# Minibinder mutations against the ferric uptake regulation protein

The target was the ferric uptake regulation protein from Thermodesulfobacteriota.

Target sequence: MNTNDPTGLDRLQQLFDRLGQRLTPQKEAVWRLFAASSQGYTLPEACRALRGEKIGQATVYRVVNLLREHGLLRYVHAADGEHRYLAGGPGHSHYLVCRSCGKACEVTDCDLSVLEKLLSVQTGFCVEGHHLEFFGLCPQCGPLPDLRRAPHSG

Starting binder sequence: QTLKELVREMMEQGMSLPEIFAAMKDMLRAQAGNMSKEELQQSMFTAFDIIEDYIDLELDEERNPEDYEEFDELDDEFFELLALIIELQQ

Here is the predicted structure of the unmutated complex.
Amino acid sequence: MNTNDPTGLDRLQQLFDRLGQRLTPQKEAVWRLFAASSQGYTLPEACRALRGEKIGQATVYRVVNLLREHGLLRYVHAADGEHRYLAGGPGHSHYLVCRSCGKACEVTDCDLSVLEKLLSVQTGFCVEGHHLEFFGLCPQCGPLPDLRRAPHSG
Amino acid sequence: QTLKELVREMMEQGMSLPEIFAAMKDMLRAQAGNMSKEELQQSMFTAFDIIEDYIDLELDEERNPEDYEEFDELDDEFFELLALIIELQQ
Repeated sequence: MNTNDPTGLDRLQQLFDRLGQRLTPQKEAVWRLFAASSQGYTLPEACRALRGEKIGQATVYRVVNLLREHGLLRYVHAADGEHRYLAGGPGHSHYLVCRSCGKACEVTDCDLSVLEKLLSVQTGFCVEGHHLEFFGLCPQCGPLPDLRRAPHSG
Repeated sequence: QTLKELVREMMEQGMSLPEIFAAMKDMLRAQAGNMSKEELQQSMFTAFDIIEDYIDLELDEERNPEDYEEFDELDDEFFELLALIIELQQ
């Protein structure tokens, strides 16, 4: 979240200005739903959350897809393969996703420049970036803190 | 003629939202099997953008705020057909 645009509305307005489309109350409502959520929503969850504002389902799908295409929303994969959409800042973010309950945690201080350089040397590619999702178990779903690196053997 | 152009013409002629959505449904059915699912979805979403923009322009002049309610109801009705034809995840 940009600190001089805490709700992201300036970014949102700038996007629609570039697209030559109007920022309608319907589109703003969809954005505000995601901007206020740290855990994000799947598309069916977003539709249910917006039912009280009477936003149509095609509008939810259409706006989420548009915002994802332009970097205002990102997604992670839920345990069943569904996309869970989250508002991302303009910065470099990755997510840890619990494969049991779907809880997502954002990791914002990712510096993989050494790995990118290593891959460049190994493959000959000019590596320009990365996109990473991590999966595992959150503290509520996972085992107790590991006192050894391997599971206990009898 | 593209669906985008057709919808613009219907809006400029002052056709009602139910008439425009009926035409969109007819186009969706006619193009099923002739276009990829991705092309159909994009074409229909573009049409939705055009309709919404025209409604919002009218609301800036405070003409008919209930047009969004009707638009959203027709949206859900159309989405059921679209999802069936192109297998959108719910």

All structures and effects on binding came from prediction, so they were informed guesses rather than measurements.

## 1. Asp56 to Tyr and Glu69 to Arg

Modeling suggested that mutating binder Asp56 to Tyr and Glu69 to Arg greatly loosened binding versus the reference (the best design so far, here the starting binder). Salt bridges from Asp56 to target Arg22 and from Glu69 to target Lys54 disappeared. Tyr56 touched only target Thr24, while Arg69 grazed target Gln26 and Lys54. Removing acids opposite basic residues was the likely cost.

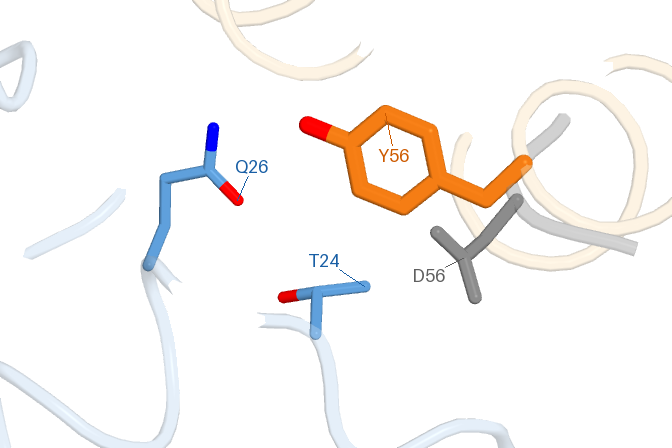
Binder Asp56 to Tyr near target Thr24 and Gln26, with the old binder laid onto the new pose, the old side chain gray, the new one orange and target residues blue. In every panel, a dashed line is a polar contact in that particular model; the text goes by what most predictions agree on, which may be fewer bonds.

## 2. Phe48 to Tyr and Asp76 to Ser

Following binder Phe48 to Tyr and Asp76 to Ser, the target was predicted to be bound far worse than by the reference. Phe48 had rested against target Ala58 and Arg62, and Asp76 had hydrogen-bonded to the backbone of target Gln57. Serine may have been too short for that bond, but the design had no reliable placement to confirm it.

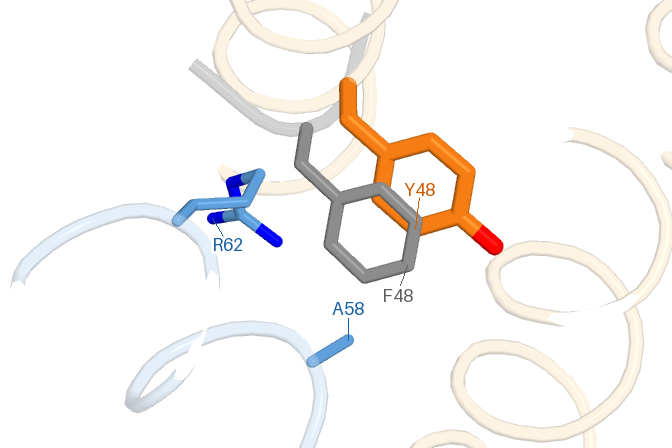
Binder Phe48 to Tyr beside target Ala58 and Arg62.

## 3. Asp75 to Glu and Phe79 to Tyr

With binder Asp75 to Glu and Phe79 to Tyr, predicted affinity rose above the reference. Glu75 gave up the aspartate's hydrogen bonds to the target backbone at Gln57, Ala58 and Thr59, but still bonded to the Thr59 side chain and gained a salt bridge to target Arg62. Tyr79 kept the phenylalanine's contact with target Ala58 while losing Gln57 and Tyr61. The longer acid's reach plausibly helped, though neither mutation was tested alone. This design became the reference.

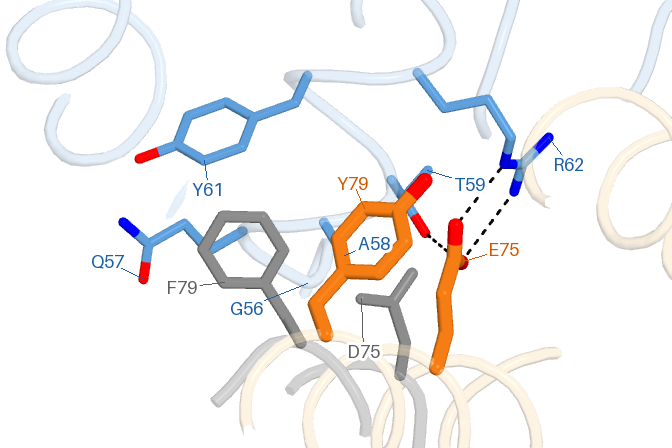
Binder Asp75 to Glu and Phe79 to Tyr with target Gly56, Gln57, Ala58, Thr59, Tyr61 and Arg62.

## 4. Phe45 to Val and Pro65 to Val

All told, the design with binder Phe45 to Val and Pro65 to Val was computed to bind much more weakly than the reference. Phe45 had lain against target Arg62 and Asn65, and Pro65 against target Pro25 and Ile55. The new complex was uncertain, but a small valine probably could not cover the same surface as the phenyl ring.

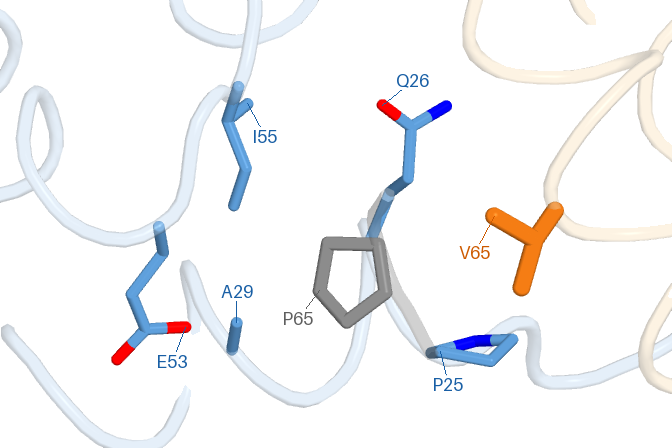
Binder Pro65 to Val, laid onto the earlier pose, near target Pro25, Gln26, Ala29, Glu53 and Ile55.

## 5. Pro18 to Asp and Ser43 to Gln

Set against the reference, the design with binder Pro18 to Asp and Ser43 to Gln showed superior predicted binding. Neither position touched the target consistently, before or after. Elsewhere, binder Glu52 gained contact with target Lys27, and binder Asp53 with target Gln21. The benefit was presumably indirect, perhaps through the binder's helices or its added negative charge. This design became the reference.

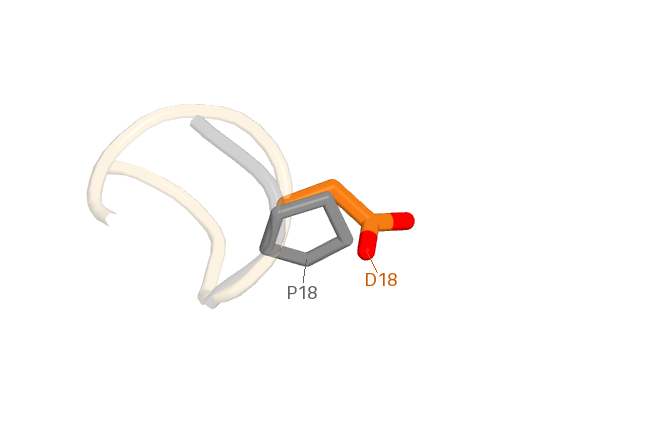
Binder Pro18 to Asp, with no target residue close enough to draw.

## 6. Tyr68 to Trp and Asp72 to Asn

Given binder Tyr68 to Trp and Asp72 to Asn, the design was expected to fall short of the reference. Trp68 added target Thr24 to the tyrosine's contacts with Pro25 and Gln26. Asn72 still hydrogen-bonded to target Gln26 and Thr59, but its backbone partner shifted from Gly56 to Lys54. Binder Glu52 lost its bond to target Gln26, and binder Pro65 left target Pro25 and Ile55, so the larger ring may have disturbed its neighbors.

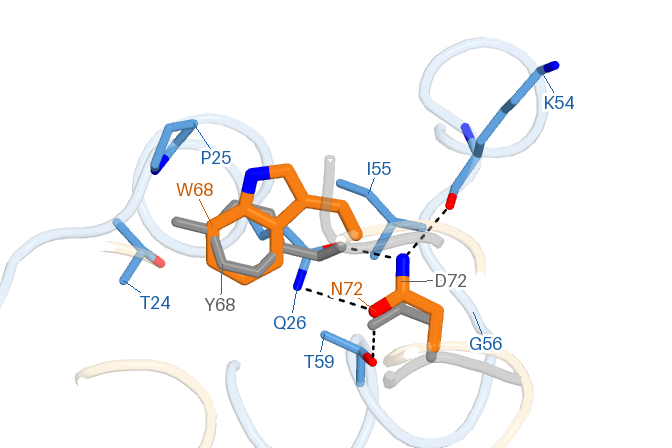
Binder Asp72 to Asn and Tyr68 to Trp with target Thr24, Pro25, Gln26, Lys54, Ile55, Gly56 and Thr59.

## 7. Phe45 to Tyr and Asp76 to Asn

The model suggested that binder Phe45 to Tyr and Asp76 to Asn loosened binding sharply versus the reference. Asp76 had accepted hydrogen bonds from the backbone of target Gln57 and Ala58, a job a neutral amide might do less well. Tyr45 added a hydroxyl to the ring that had met target Arg62 and Asn65. Without a trustworthy complex, the cause stayed open.

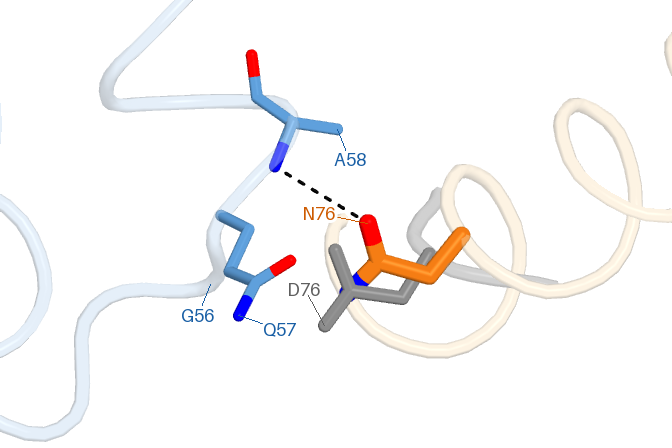
Binder Asp76 to Asn near target Gly56, Gln57 and Ala58.

## 8. Phe45 to Tyr and Tyr68 to Trp

After binder Phe45 to Tyr and Tyr68 to Trp, the target was expected to be held far less well than by the reference. Both mutations enlarged rings already in contact, Phe45 with target Arg62 and Asn65, and Tyr68 with target Pro25 and Gln26. Extra bulk may have fitted poorly, although the binder could not be placed with confidence.

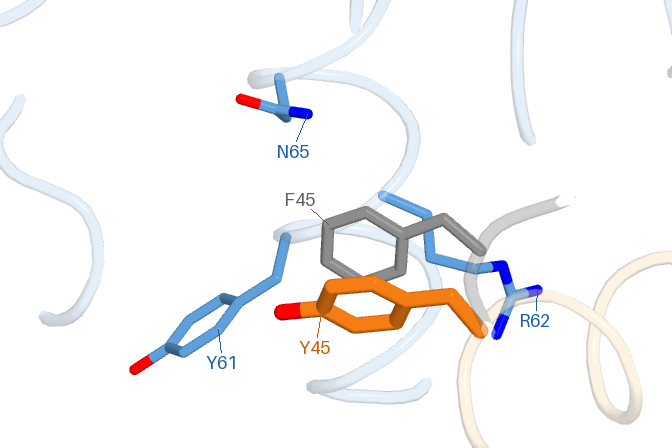
Binder Phe45 to Tyr near target Tyr61, Arg62 and Asn65.

## 9. Tyr68 to Trp and Leu81 to Phe

With binder Tyr68 to Trp and Leu81 to Phe, predicted affinity sank far below the reference. Trp68 kept target Gln26 but lost Pro25, and position 81 had no lasting target contact in either form. As in design 6, binder Glu52 lost its hydrogen bond to target Gln26. That repeat cast suspicion on tryptophan, though an indirect effect of Phe81 remained possible.

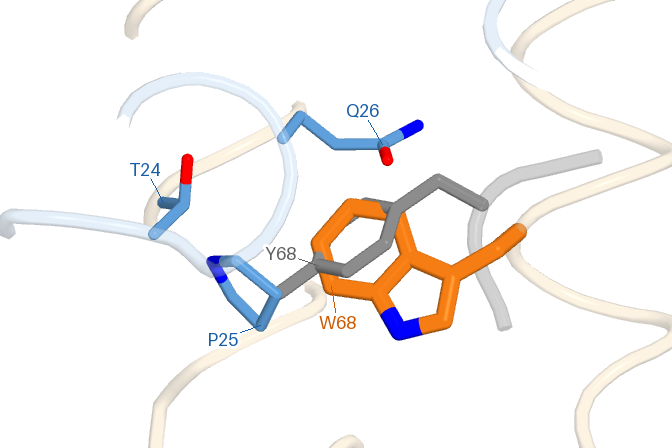
Binder Tyr68 to Trp beside target Thr24, Pro25 and Gln26.

## 10. Asp67 to Leu and Asp76 to Asn

Overall, the design with binder Asp67 to Leu and Asp76 to Asn bound much more weakly than the reference in the prediction. Position 67 made no consistent target contact either way. Asn76 held the backbone of target Ala58 but released Gln57, and binder Glu52 let go of target Gln26. A new salt bridge from binder Glu69 to target Lys54 apparently did not compensate.

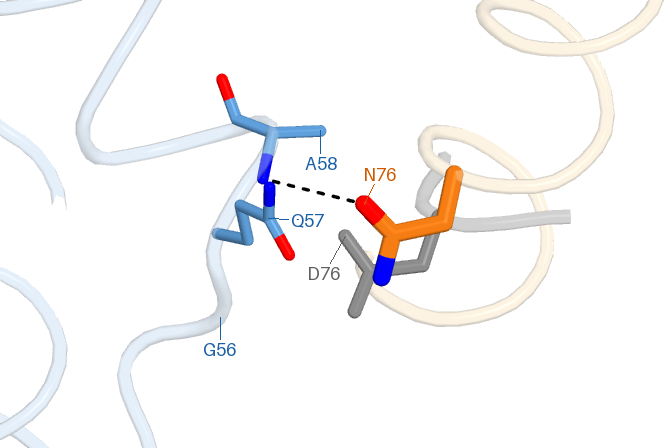
Binder Asp76 to Asn beside target Gly56, Gln57 and Ala58.

## 11. Glu52 to Tyr and Asp76 to Glu

Compared with the reference, binder Glu52 to Tyr with Asp76 to Glu gave far inferior predicted binding. Glu52 had hydrogen-bonded to target Thr24 and Gln26 and paired with target Lys27 and Arg62, a network a neutral ring was unlikely to replace. Glu76 kept its charge but may have been too long for the backbone of target Gln57 and Ala58. No dependable binding geometry emerged.

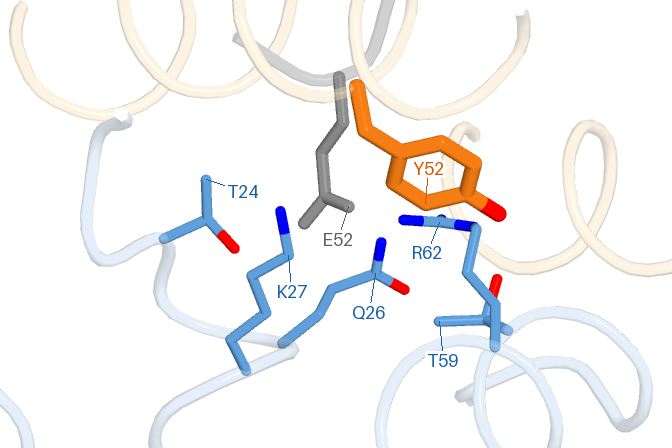
Binder Glu52 to Tyr, laid onto the earlier pose, with target Thr24, Gln26, Lys27, Thr59 and Arg62.

## 12. Phe48 to Glu and Arg63 to Met

Given binder Phe48 to Glu and Arg63 to Met, the design was expected to fall well short of the reference, and its placement was uncertain. Arg63 had touched target Pro25 while sitting near the like-charged target Arg22. Any relief from removing that repulsion may have been outweighed by replacing the nonpolar Phe48 ring against target Arg62.

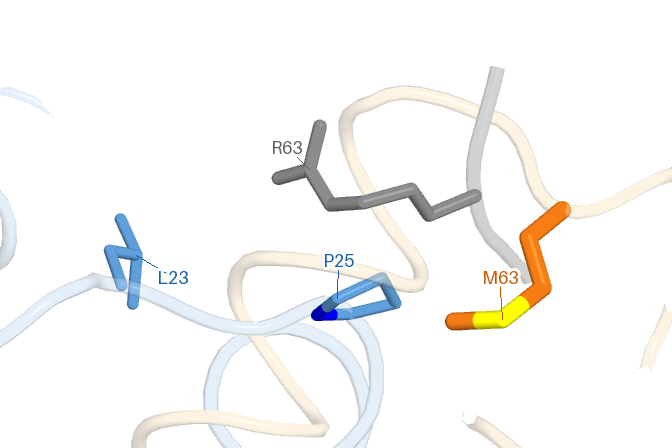
Binder Arg63 to Met, laid onto the earlier pose, near target Leu23 and Pro25.

## 13. Asp49 to Trp and Glu75 to Val

Modeling indicated that binder Asp49 to Trp and Glu75 to Val greatly weakened binding versus the reference. Asp49 had formed salt bridges with target Lys27 and Arg62, and Glu75 had engaged target Thr59 and Arg62. The complex was not reliably resolved, but hydrophobic replacements could not supply those polar interactions.

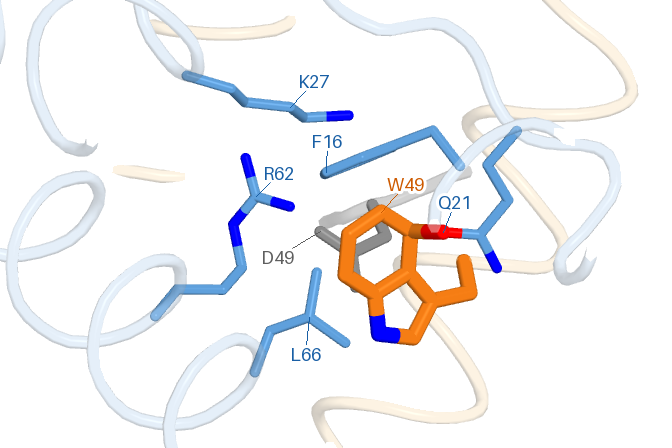
Binder Asp49 to Trp near target Phe16, Gln21, Lys27, Arg62 and Leu66.

## 14. Pro65 to Gln and Asp72 to Asn

Following binder Pro65 to Gln and Asp72 to Asn, the target was predicted to be bound about as well as by the reference, which was retained. Gln65 left target Pro25 and Ile55 and only brushed Lys54. Asn72 again kept the hydrogen bonds to target Gln26 and Thr59 and swapped the backbone of Gly56 for Lys54. Both positions seemed tolerant, pointing toward Trp68 as the liability in design 6.

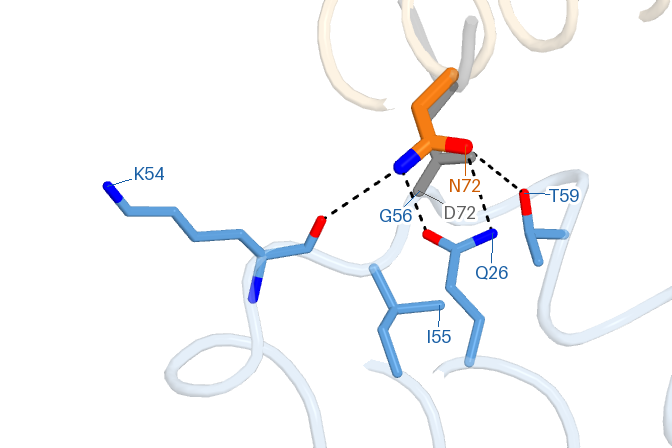
Binder Asp72 to Asn with target Gln26, Lys54, Ile55, Gly56 and Thr59.

## 15. Asp53 to Asn and Arg63 to Gln

With binder Asp53 to Asn and Arg63 to Gln, computed affinity dropped far below the reference, with no credible pose. Asp53 had lain against target Gln21 and Arg22 and hydrogen-bonded to the Arg22 backbone, so its charge may have mattered. Alternatively, Arg63, which touched target Pro25, may have been useful despite the nearby positive charge.

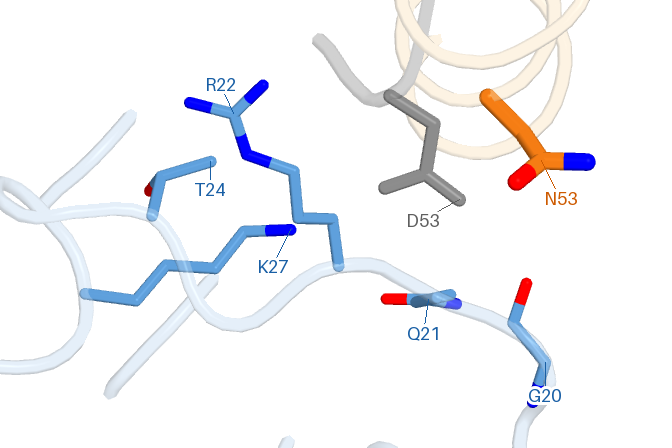
Binder Asp53 to Asn near target Gly20, Gln21, Arg22, Thr24 and Lys27.

## 16. Asp49 to Ser and Asp56 to Glu

On balance, the design with binder Asp49 to Ser and Asp56 to Glu was predicted to bind much more weakly than the reference. Serine could not replace the salt bridges from Asp49 to target Lys27 and Arg62. Glu56 retained the charge that had paired with target Arg22 but lengthened its reach. The modeled complex was too uncertain to separate these effects.

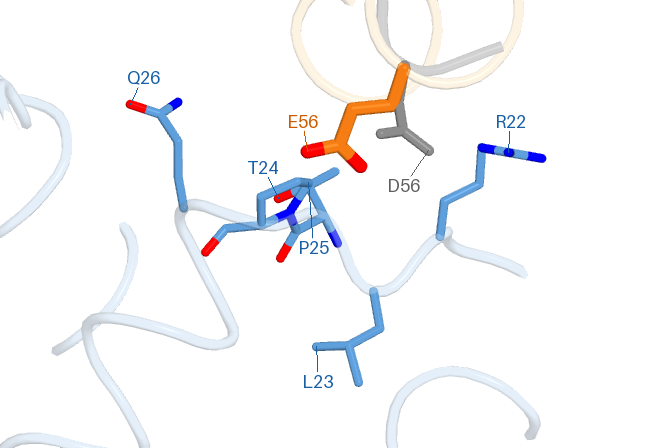
Binder Asp56 to Glu, laid onto the earlier pose, with target Arg22, Leu23, Thr24, Pro25 and Gln26.

## 17. Gln42 to Tyr and Phe71 to Val

Against the reference, binder Gln42 to Tyr with Phe71 to Val gave far poorer predicted binding and no convincing placement. Gln42 had only skimmed target Asn65 and Glu69, whereas Phe71 had pressed against target Arg62. Losing that ring seemed the likelier cause, though Tyr42 could have contributed.

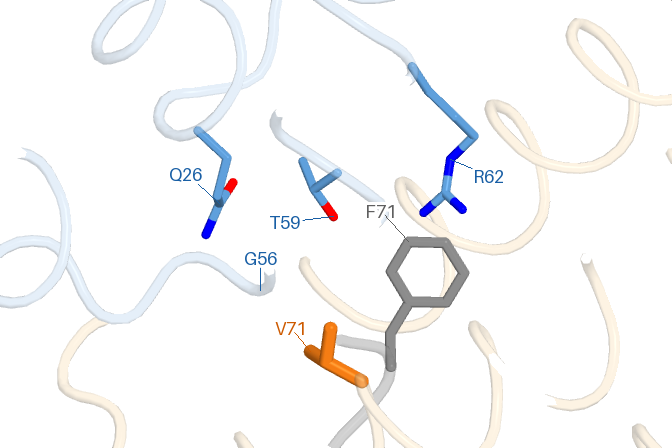
Binder Phe71 to Val near target Gln26, Gly56, Thr59 and Arg62.

## What the predictions favored

Design 5 was the best overall, with a confidently modeled interface. It carried binder Pro18 to Asp, Ser43 to Gln, Asp75 to Glu and Phe79 to Tyr.

Final binder sequence: QTLKELVREMMEQGMSLDEIFAAMKDMLRAQAGNMSKEELQQQMFTAFDIIEDYIDLELDEERNPEDYEEFDELEDEFYELLALIIELQQ

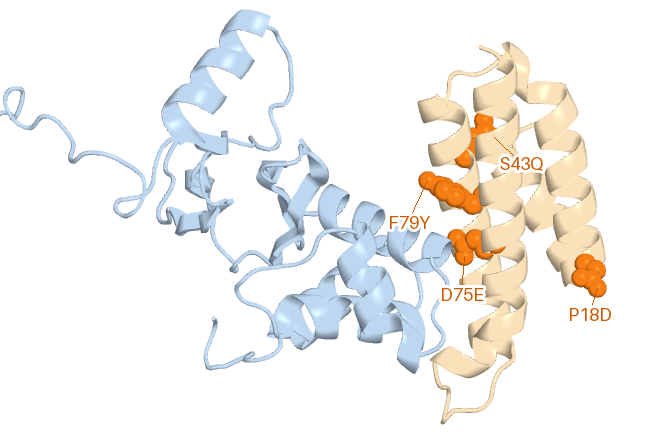
The final complex, with the target pale blue, the binder pale orange and side chains that differ from the start as orange spheres.

The predictions favored acids facing the target's basic residues: binder Asp49 and Glu52 at Lys27 and Arg62, Glu75 at Arg62, and Asp53 and Asp56 at Arg22. Binder Asp76 supplied a short acid for the backbone of target Gln57 and Ala58. Position 72 appeared to accept Asp or Asn for hydrogen bonds to target Gln26 and Thr59.

They also favored binder Phe45, Phe48 and Phe71 around target Arg62, Tyr68 against target Pro25 and Gln26, and Tyr79 against target Ala58 and Tyr61. Because mutations came in pairs, individual assignments remained inferences. The changes to avoid were neutralizing the salt-bridging acids, replacing Asp76 or Arg63, altering those phenylalanines, and enlarging Tyr68 to tryptophan.